# Antibody side chains against a HicA toxin

Our target was a bacterial HicA family toxin from an addiction module. The site joined its N-terminal loop to its largely helical C-terminal region, mixing hydrophobic and acidic side chains.

Target sequence: MTQLPLLSGREIIKTLARAGYYEVRQRGSHIRLRHKTRRPVTVPNYPTVSRGLLSKILRETEITVAEFADLL

Starting antibody Fv: VH: QVQLVQSGAEVKKPGASVKVSCKASGYTFTRHLIHWVRQAPGQGLEWIGYIHPKAGFSYYNQKFKNRVTMTRDTSTSTAYMELSRLRSEDTAVYYCARFTRYGGSRLYAMGIWGQGTTLTVSS VL: DIQMTQSPSSLSASVGDRVTITCKASQSIRSSSKNYFNWYQQKPGKAPKLLIYAASNLQSGVPSRFSGSGSGTDFTLTISPVQAEDFATYYCQQLSFNTITFGAGTKLELK

Modelled complex:
């Protein structure tokens, strides 16, 4: 299965910001994001975030892969 | 005016490959996903996948993953879809379509379509 | 993958009739207030044309005799009154999941 590119935590956070998420706190490398109407999510600010972890983030935020890709 | 213009009809033998082009005009090519959809004669619409024109990555329907490659050339605002190891079942009209956000957030559709490219695969 | 079942597969109507086409998703389409669900019209030899996005919103230039409704698994396209230019095939589409799926189509024919 393809195939979002492997992304850094920084790029994921930037993309989620385009979807309306905003940072509310950071604990270590983990950044907590909130949204006006969607579930909050935590993103590790790693140089490379696994596709499995990205999939979990997209499930928690209820953002489809195509929607996330549109925002990249 | 927003437009997608596709390459012309193709006739191929089984086992060959085809590469269809989709030239965009009237908008910023890099800001919208380009999807590919096909329609076999007398049949419905089947989604093949999309390409992210800015980053160049693609996402494929699993059915086609091993045979399809989507690319683009940002300097010519053109998306490409290549399908390899062709079979007679690949005979279809192939469309490109722009993924567009409508209204507020989360309202997506394929609002702009190319005219279609007919592929015939026969012995 | 989500299966999209359209019914009927074809129907005949006269100009002036009220026509209803349904589309049923095998799983609930996400979002309780907005649906990742669209309707397209296709005439022979032409590309599909977007009619309705997010279940009920008319695309620019689409006449108000078209309307869409539904949520979750059950969606309806209504044409009232049918005009001569409406004889075409209609496709539903979901884009709520990682794959995008169309219904098999409903052909509307002149009686």
């Amino acid at each position: 299965m393809t195939q979002l590119p492997l992304l850094s935590g920084r790029e994921i956070i930037k993309t989620l910001a385009r979807a309306g998420y905003y940072e509310v706190r950071q604990r270590g490398s983990h950044i907590r994001l909130r949204h006006k109407t969607r579930r909050p999510v935590t993103v590790p600010n790693y140089p490379t975030v696994s596709r499995g972890l990205l999939s979990k983030i997209l499930r928690e935020t209820e953002i489809t892969v195509a929607e996330f890709a549109d925002l990249l | 005016q927003v437009q997608l213009v596709q390459s012309g009809a193709e006739v191929k033998k089984p086992g060959a490959s085809v590469k269809v082009s989709c030239k965009a005009s009237g908008y910023t090519f890099t800001r919208h996903l380009i999807h590919w959809v096909r329609q076999a004669p007398g049949q419905g619409l089947e989604w093949i996948g999309y390409i992210h024109p800015k980053a160049g990555f693609s996402y494929y329907n699993q059915k086609f993953k091993n045979r399809v490659t989507m690319t683009r050339d940002t300097s010519t605002s053109t998306a490409y879809m290549e399908l390899s190891r062709l079979r007679s079942e690949d005979t279809a009209v192939y469309y490109c379509a722009r993924f567009t956000r409508y209204g507020g957030s989360r309202l997506y559709a394929m609002g702009i379509w190319g005219q279609g490219t007919t592929l015939t695969v026969s012995s | 993958d989500i299966q999209m079942t359209q019914s009927p597969s074809s129907l005949s109507a006269s100009v002036g009739d009220r026509v209803t086409i349904t589309c049923k998703a095998s799983q609930s389409i996400r979002s309780s207030s907005k649906n990742y669900f669209n309707w397209y019209q296709q005439k022979p030899g032409k590309a599909p044309k977007l009619l309705i996005y997010a279940a009920s919103n008319l695309q620019s230039g689409v006449p108000s005799r078209f309307s869409g409704s539904g949520s979750g698994t059950d969606f309806t396209l209504t044409i009232s009154p049918v005009q001569a230019e409406d004889f075409a095939t209609y496709y539903c589409q979901q884009l709520s999941f990682n794959t995008i799926t169309f219904g098999a189509g409903t052909k509307l024919e002149l009686k």

Every structure and outcome here was computed, and none was checked by experiment. H: and L: mark the antibody's heavy and light chains, target residues have no prefix, and numbering is sequential along each chain.

At the start, the heavy chain covered the target's N-terminus and much of Val65 to Leu72, while the light chain reached Glu62, Val65 and Glu67. Each mutant was compared with its parent, the best design so far.

## H:Phe99→Tyr and L:Leu95→Tyr

Predicted affinity fell sharply. H:Phe99 had rested on Ala66, while L:Leu95 had only grazed Thr64. The added hydroxyl or the larger light-chain residue may have crowded the interface, but there was no reliable pose to tell us.

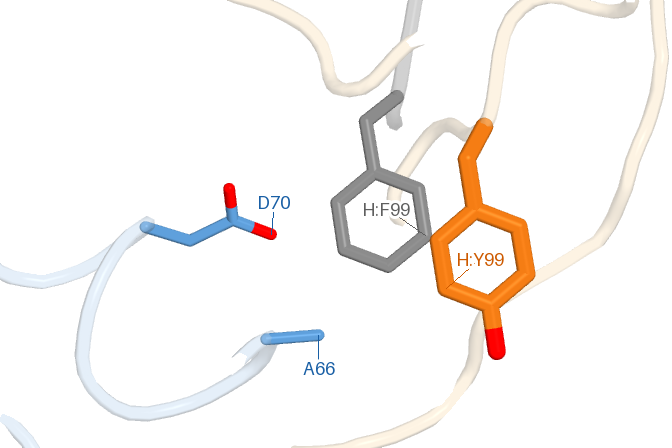
H:Phe99→Tyr beside Ala66 and Asp70, with the old side chain gray, the new one orange and target residues blue. Here and below, any dashes link polar atoms that lie close in one sampled model; the description keeps to bonds found in a majority of the models.

## H:His52→Ile and L:Arg30→His

This pair lowered predicted affinity. H:His52 had hydrogen-bonded to the backbone of Ala69 and Leu72, which an isoleucine side chain cannot do, and L:Arg30 had leaned on Glu62. The mutant's placement was uncertain, and either change could have been responsible.

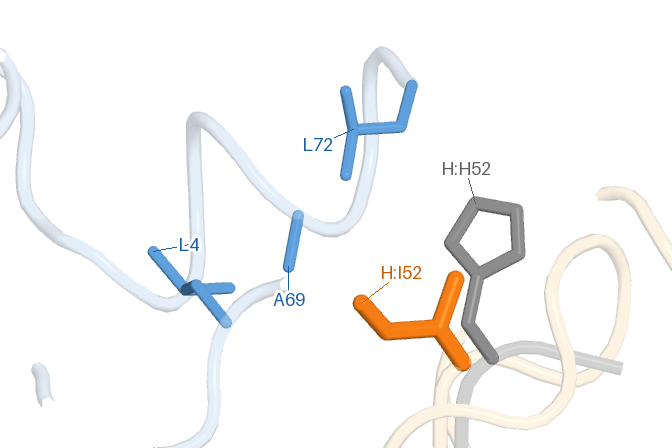
H:His52→Ile near Leu4, Ala69 and Leu72.

## L:Tyr36→Ala and L:Leu95→Val

Predicted affinity held about level, and the parent stayed. Alanine gave up the tyrosine's hydrogen bond to Glu67, while valine, like leucine, only brushed Thr64. Some heavy-chain contacts also went, perhaps offset by a new hydrogen bond from H:Tyr50 to the Ala66 backbone.

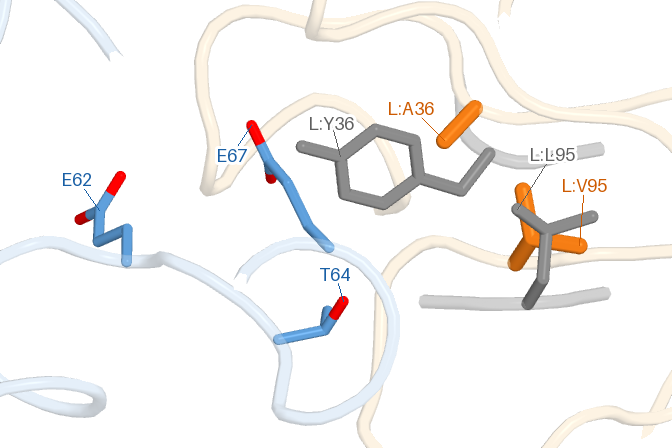
L:Tyr36→Ala and L:Leu95→Val with Glu62, Thr64 and Glu67.

## H:His52→Asn and L:Leu95→Ser

Here predicted affinity fell, and no dependable pose emerged. Asparagine can form hydrogen bonds, but may have lacked histidine's reach to the Ala69 and Leu72 backbone. Serine replaced a residue with little target contact, though its effect was not isolated.

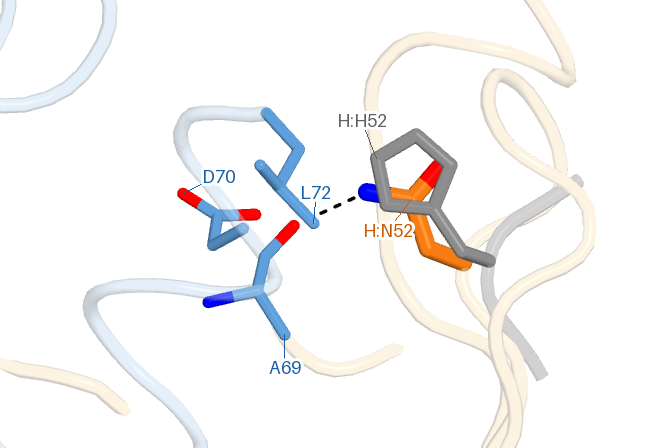
H:His52→Asn beside Ala69, Asp70 and Leu72.

## L:Ser32→Asn and L:Asn35→Arg

Predicted affinity rose, and both mutations were carried forward. Neither CDR-L1 position had held a steady target contact. L:Asn32 still made none, but L:Arg35 formed a salt bridge with Glu67, despite lying near the positive Arg38. L:Ser31 and L:Tyr36 also gained hydrogen bonds to Glu62, suggesting that the pair seated the loop better.

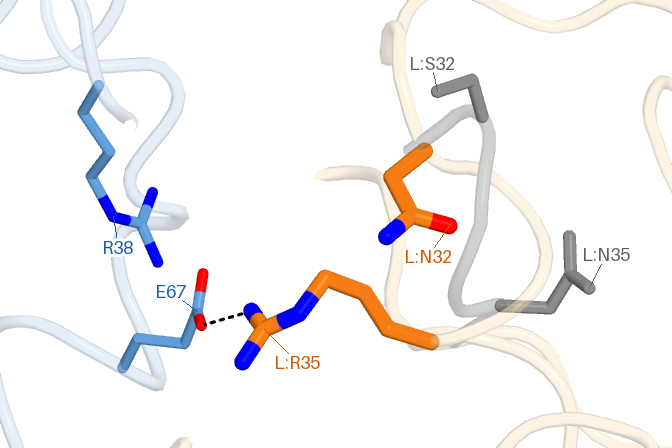
L:Asn35→Arg and L:Ser32→Asn with Arg38 and Glu67.

## H:Leu33→Trp and H:Tyr59→Ser

A steep fall in predicted affinity followed. H:Leu33 had fitted against Ala69 and Asp70, and H:Tyr59 against Gln3 and Val65. Tryptophan may have overfilled one space while serine left the other empty, although the complex could not be modelled with confidence.

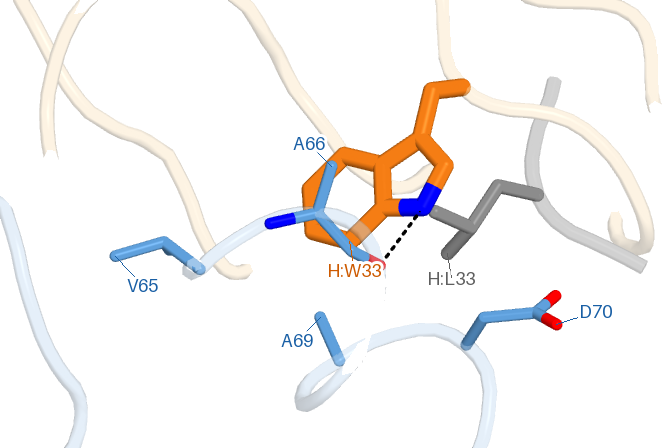
H:Leu33→Trp among Val65, Ala66, Ala69 and Asp70.

## H:Leu33→Glu

This mutation alone sent predicted affinity far down, leaving no trustworthy pose. Glutamate would put a negative charge beside Asp70 and take away leucine's nonpolar contact with Ala69, a plausible double penalty in CDR-H1.

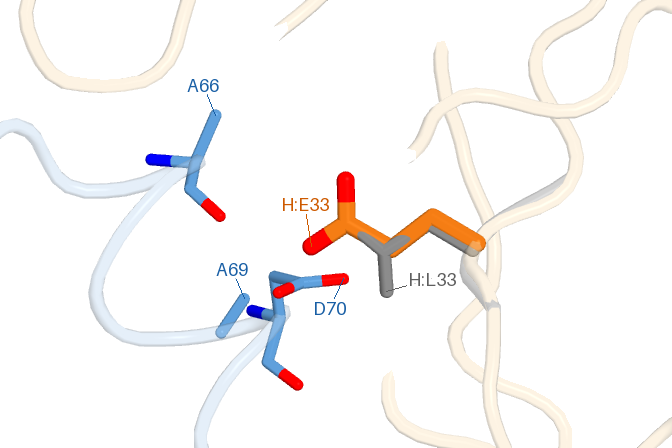
H:Leu33→Glu laid onto the parent's pose, near Ala66, Ala69 and Asp70.

## L:Arg30→Lys and L:Tyr36→Gly

Predicted affinity dropped. L:Arg30 had lain against Thr64 in this parent, whereas lysine merely skimmed Glu62. Glycine erased the tyrosine's packing on Thr64 and Glu67 and its hydrogen bonds to Glu67 and the Glu62 backbone. Why had alanine been tolerated earlier? The tyrosine had fewer contacts then, though glycine's flexibility or the lysine could also explain the difference.

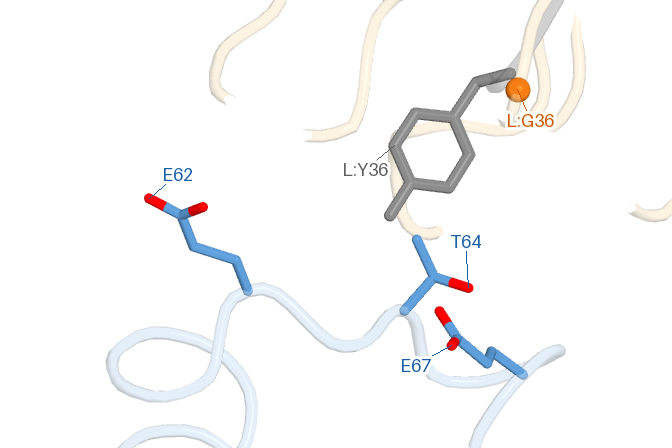
L:Tyr36→Gly beside Glu62, Thr64 and Glu67.

## H:Tyr59→Arg and L:Ser96→Met

The mutant lost a great deal of predicted affinity and had no clear placement. Arginine replaced an aromatic ring against Gln3 and Val65 with a flexible, charged group. Methionine added bulk where serine had scarcely met Thor64. Either might have upset the fit.

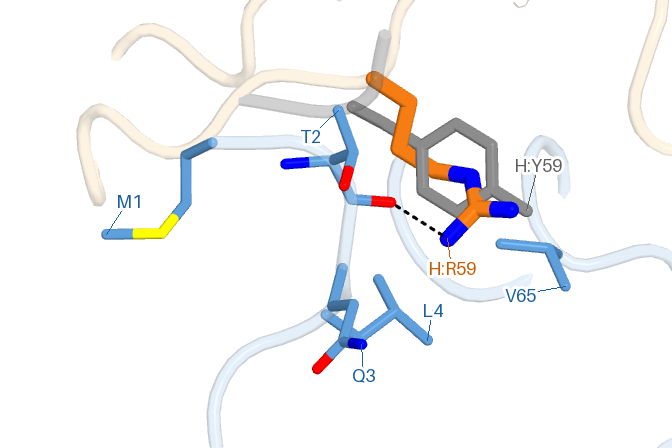
H:Tyr59→Arg with Met1, Thr2, Gln3, Leu4 and Val65.

## L:Arg30→Phe

Predicted affinity rose sharply, making this mutant the parent. Where arginine had touched Thr64, phenylalanine spread across Arg59, Glu62, Ile63 and Thr64. In CDR-L3, L:Phe97 also gained contacts with Ser55, Leu58 and Arg59. A neutral ring probably suited the surface beside Arg59 better than another positive charge, letting the light chain settle against that helix.

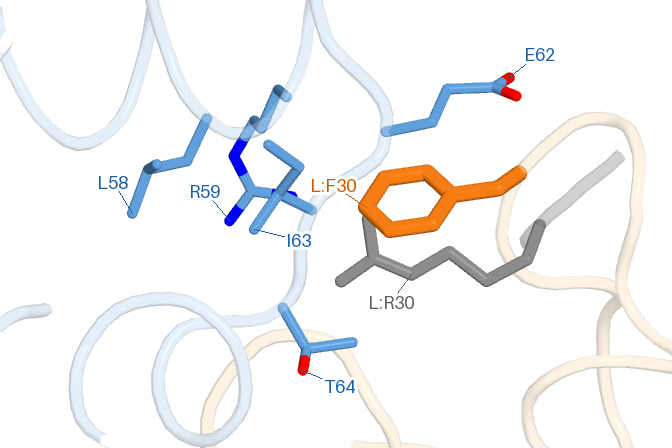
L:Arg30→Phe near Leu58, Arg59, Glu62, Ile63 and Thr64.

## H:Tyr108→His and L:Phe97→Gly

Predicted affinity plunged. Glycine lost the ring's contacts with Ser55, Leu58, Arg59 and Val65, plus a backbone hydrogen bond to Val65. Histidine bonded to Glu67 instead of Asp70, and the L:Arg35 salt bridge disappeared. The lost packing looked costly, but both mutations may have contributed.

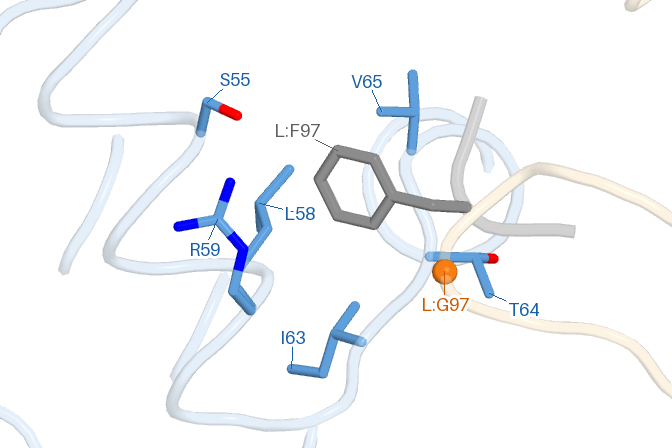
L:Phe97→Gly with Ser55, Leu58, Arg59 and Val65.

## H:Arg106→Leu

Little changed in predicted affinity, so arginine stayed. Leucine kept this CDR-H3 position's contact with Leu71 and added Ile63. However, the H:Arg101 salt bridge to Asp70 and the L:Tyr36 hydrogen bond to Glu67 were lost, so gains and losses may have cancelled.

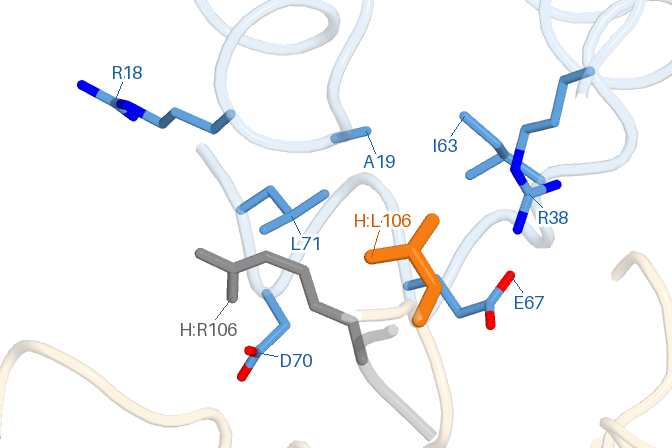
H:Arg106→Leu among Arg38, Ile63, Glu67, Asp70 and Leu71.

## H:Arg106→Ser and L:Ser31→Arg

Together these cut predicted affinity severely. The short H:Ser106 no longer reached Leu71. L:Arg31 hardly met Glu62, which serine had hydrogen-bonded through both backbone and side chain, and neighbouring L:Phe30 lost Thor64. A disturbed CDR-L1 was one plausible cause, lost heavy-chain packing another.

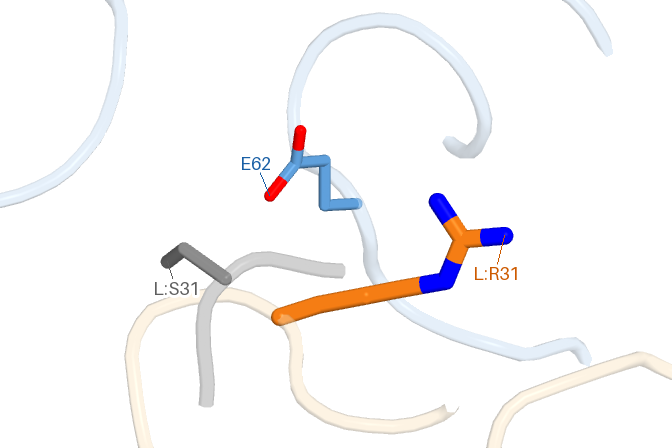
L:Ser31→Arg beside Glu62, with the parent laid onto the mutant's pose.

## L:Phe97→Thr

Predicted affinity fell with this single change. Threonine made no stable target contact, giving up both the packing on Ser55, Leu58, Arg59 and Val65 and the backbone bond to Val65. It was presumably too short to span the surface that the ring had covered.

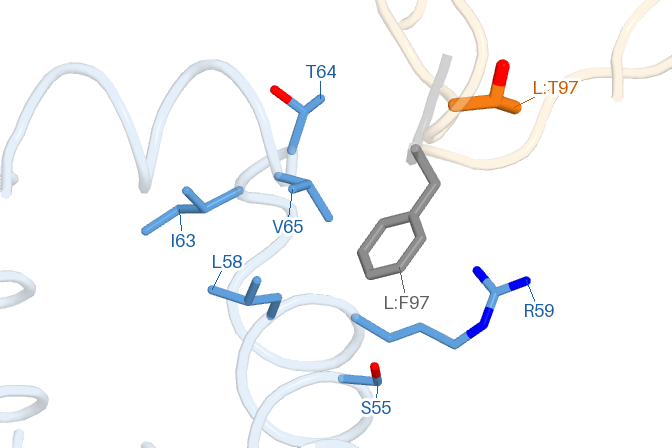
L:Phe97→Thr near Ser55, Leu58, Arg59 and Val65.

## H:Phe57→Tyr

Predicted affinity was essentially unchanged, and phenylalanine was retained. Its ring had covered Leu4, Pro5, Ala69 and Leu72. Tyrosine kept only Pro5 but hydrogen-bonded to the Gln3 backbone, while H:His52 let go of Leu72 and H:Tyr50 bonded to the Val65 backbone. It looked like an even trade.

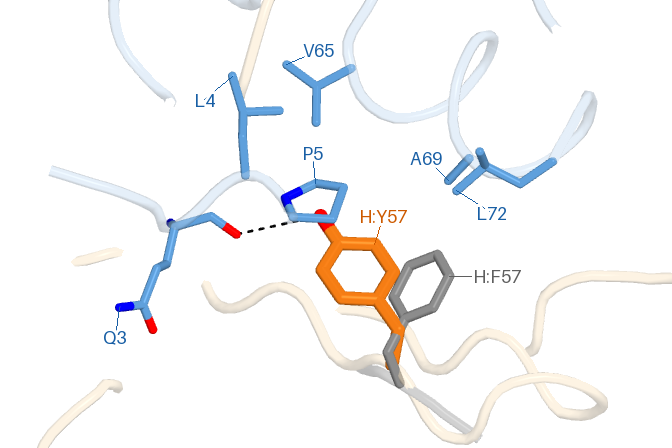
H:Phe57→Tyr with Gln3, Leu4, Pro5, Ala69 and Leu72.

## H:Ala55→Arg and H:Ser58→Ala

These CDR-H2 mutations raised predicted affinity, and both were kept. H:Ala55 had made no lasting contact, but the long, positive arginine formed a salt bridge with Glu11 and lay against Leu72. H:Ala58, like serine, only grazed Gln3. The contacts pointed toward arginine, though it was never tested alone.

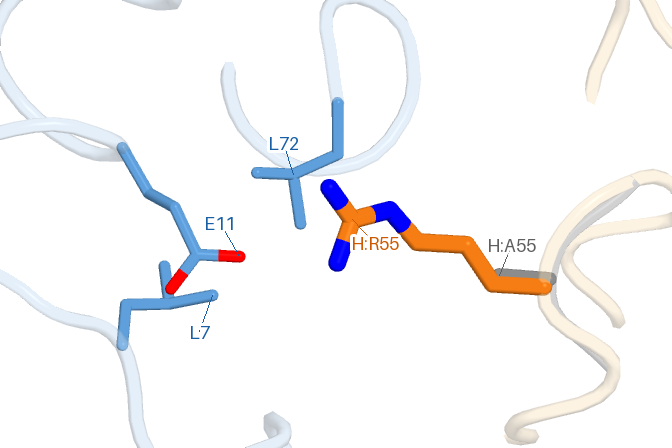
H:Ala55→Arg beside Leu7, Glu11 and Leu72.

## H:Tyr108→His and L:Phe97→Glu

Predicted affinity went down. This time histidine preserved tyrosine's contacts with Glu67 and Asp70. Glutamate lost all of the phenylalanine's contacts and just brushed Thor64. Even with Arg59 nearby, a negative charge seemed a poor substitute for a ring against Leu58 and Val65, although histidine may have shared the cost.

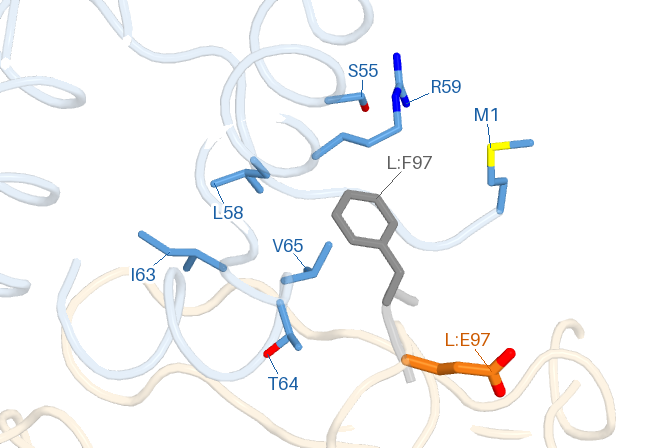
L:Phe97→Glu with Ser55, Leu58, Arg59, Thor64 and Val65.

## The resulting design and the target's preferences

Best design overall: VH: QVQLVQSGAEVKKPGASVKVSCKASGYTFTRHLIHWVRQAPGQGLEWIGYIHPKRGFAYYNQKFKNRVTMTRDTSTSTAYMELSRLRSEDTAVYYCARFTRYGGSRLYAMGIWGQGTTLTVSS VL: DIQMTQSPSSLSASVGDRVTITCKASQSIFSNSKRYFNWYQQKPGKAPKLLIYAASNLQSGVPSRFSGSGSGTDFTLTISPVQAEDFATYYCQQLSFNTITFGAGTKLELK

It carried L:Arg30→Phe, L:Ser32→Asn, L:Asn35→Arg, H:Ala55→Arg and H:Ser58→Ala. Its interface was confidently modelled, and its predicted affinity stood far above the start's.

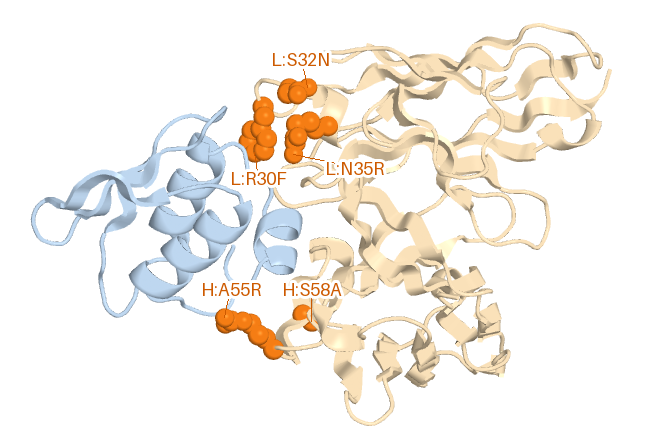
The final complex, with the target pale blue, the binder pale orange and side chains that differ from the start as orange spheres.

So what did this target want? The predictions most clearly favored aromatic rings at L:Phe30 and L:Phe97, covering the stretch from Ser55 to Val65, and a moderately sized hydrophobic residue at H:Leu33, against Ala69 and Asp70.

Paired mutations gave less direct support for keeping the hydrogen bonds of H:His52, L:Ser31 and L:Tyr36, and the rings of H:Tyr59, H:Phe99 and H:Tyr108. The favored designs also placed H:Arg55 and L:Arg35 near target glutamates, although of those salt bridges only the one to Glu11 appeared in the final model. There was room for tyrosine in place of H:Phe57 and leucine in place of H:Arg106.

The predictions argued against putting an acid beside Asp70, exchanging L:Phe97 for something small or charged, and, more tentatively, disturbing the hydrogen bonds to Glu62.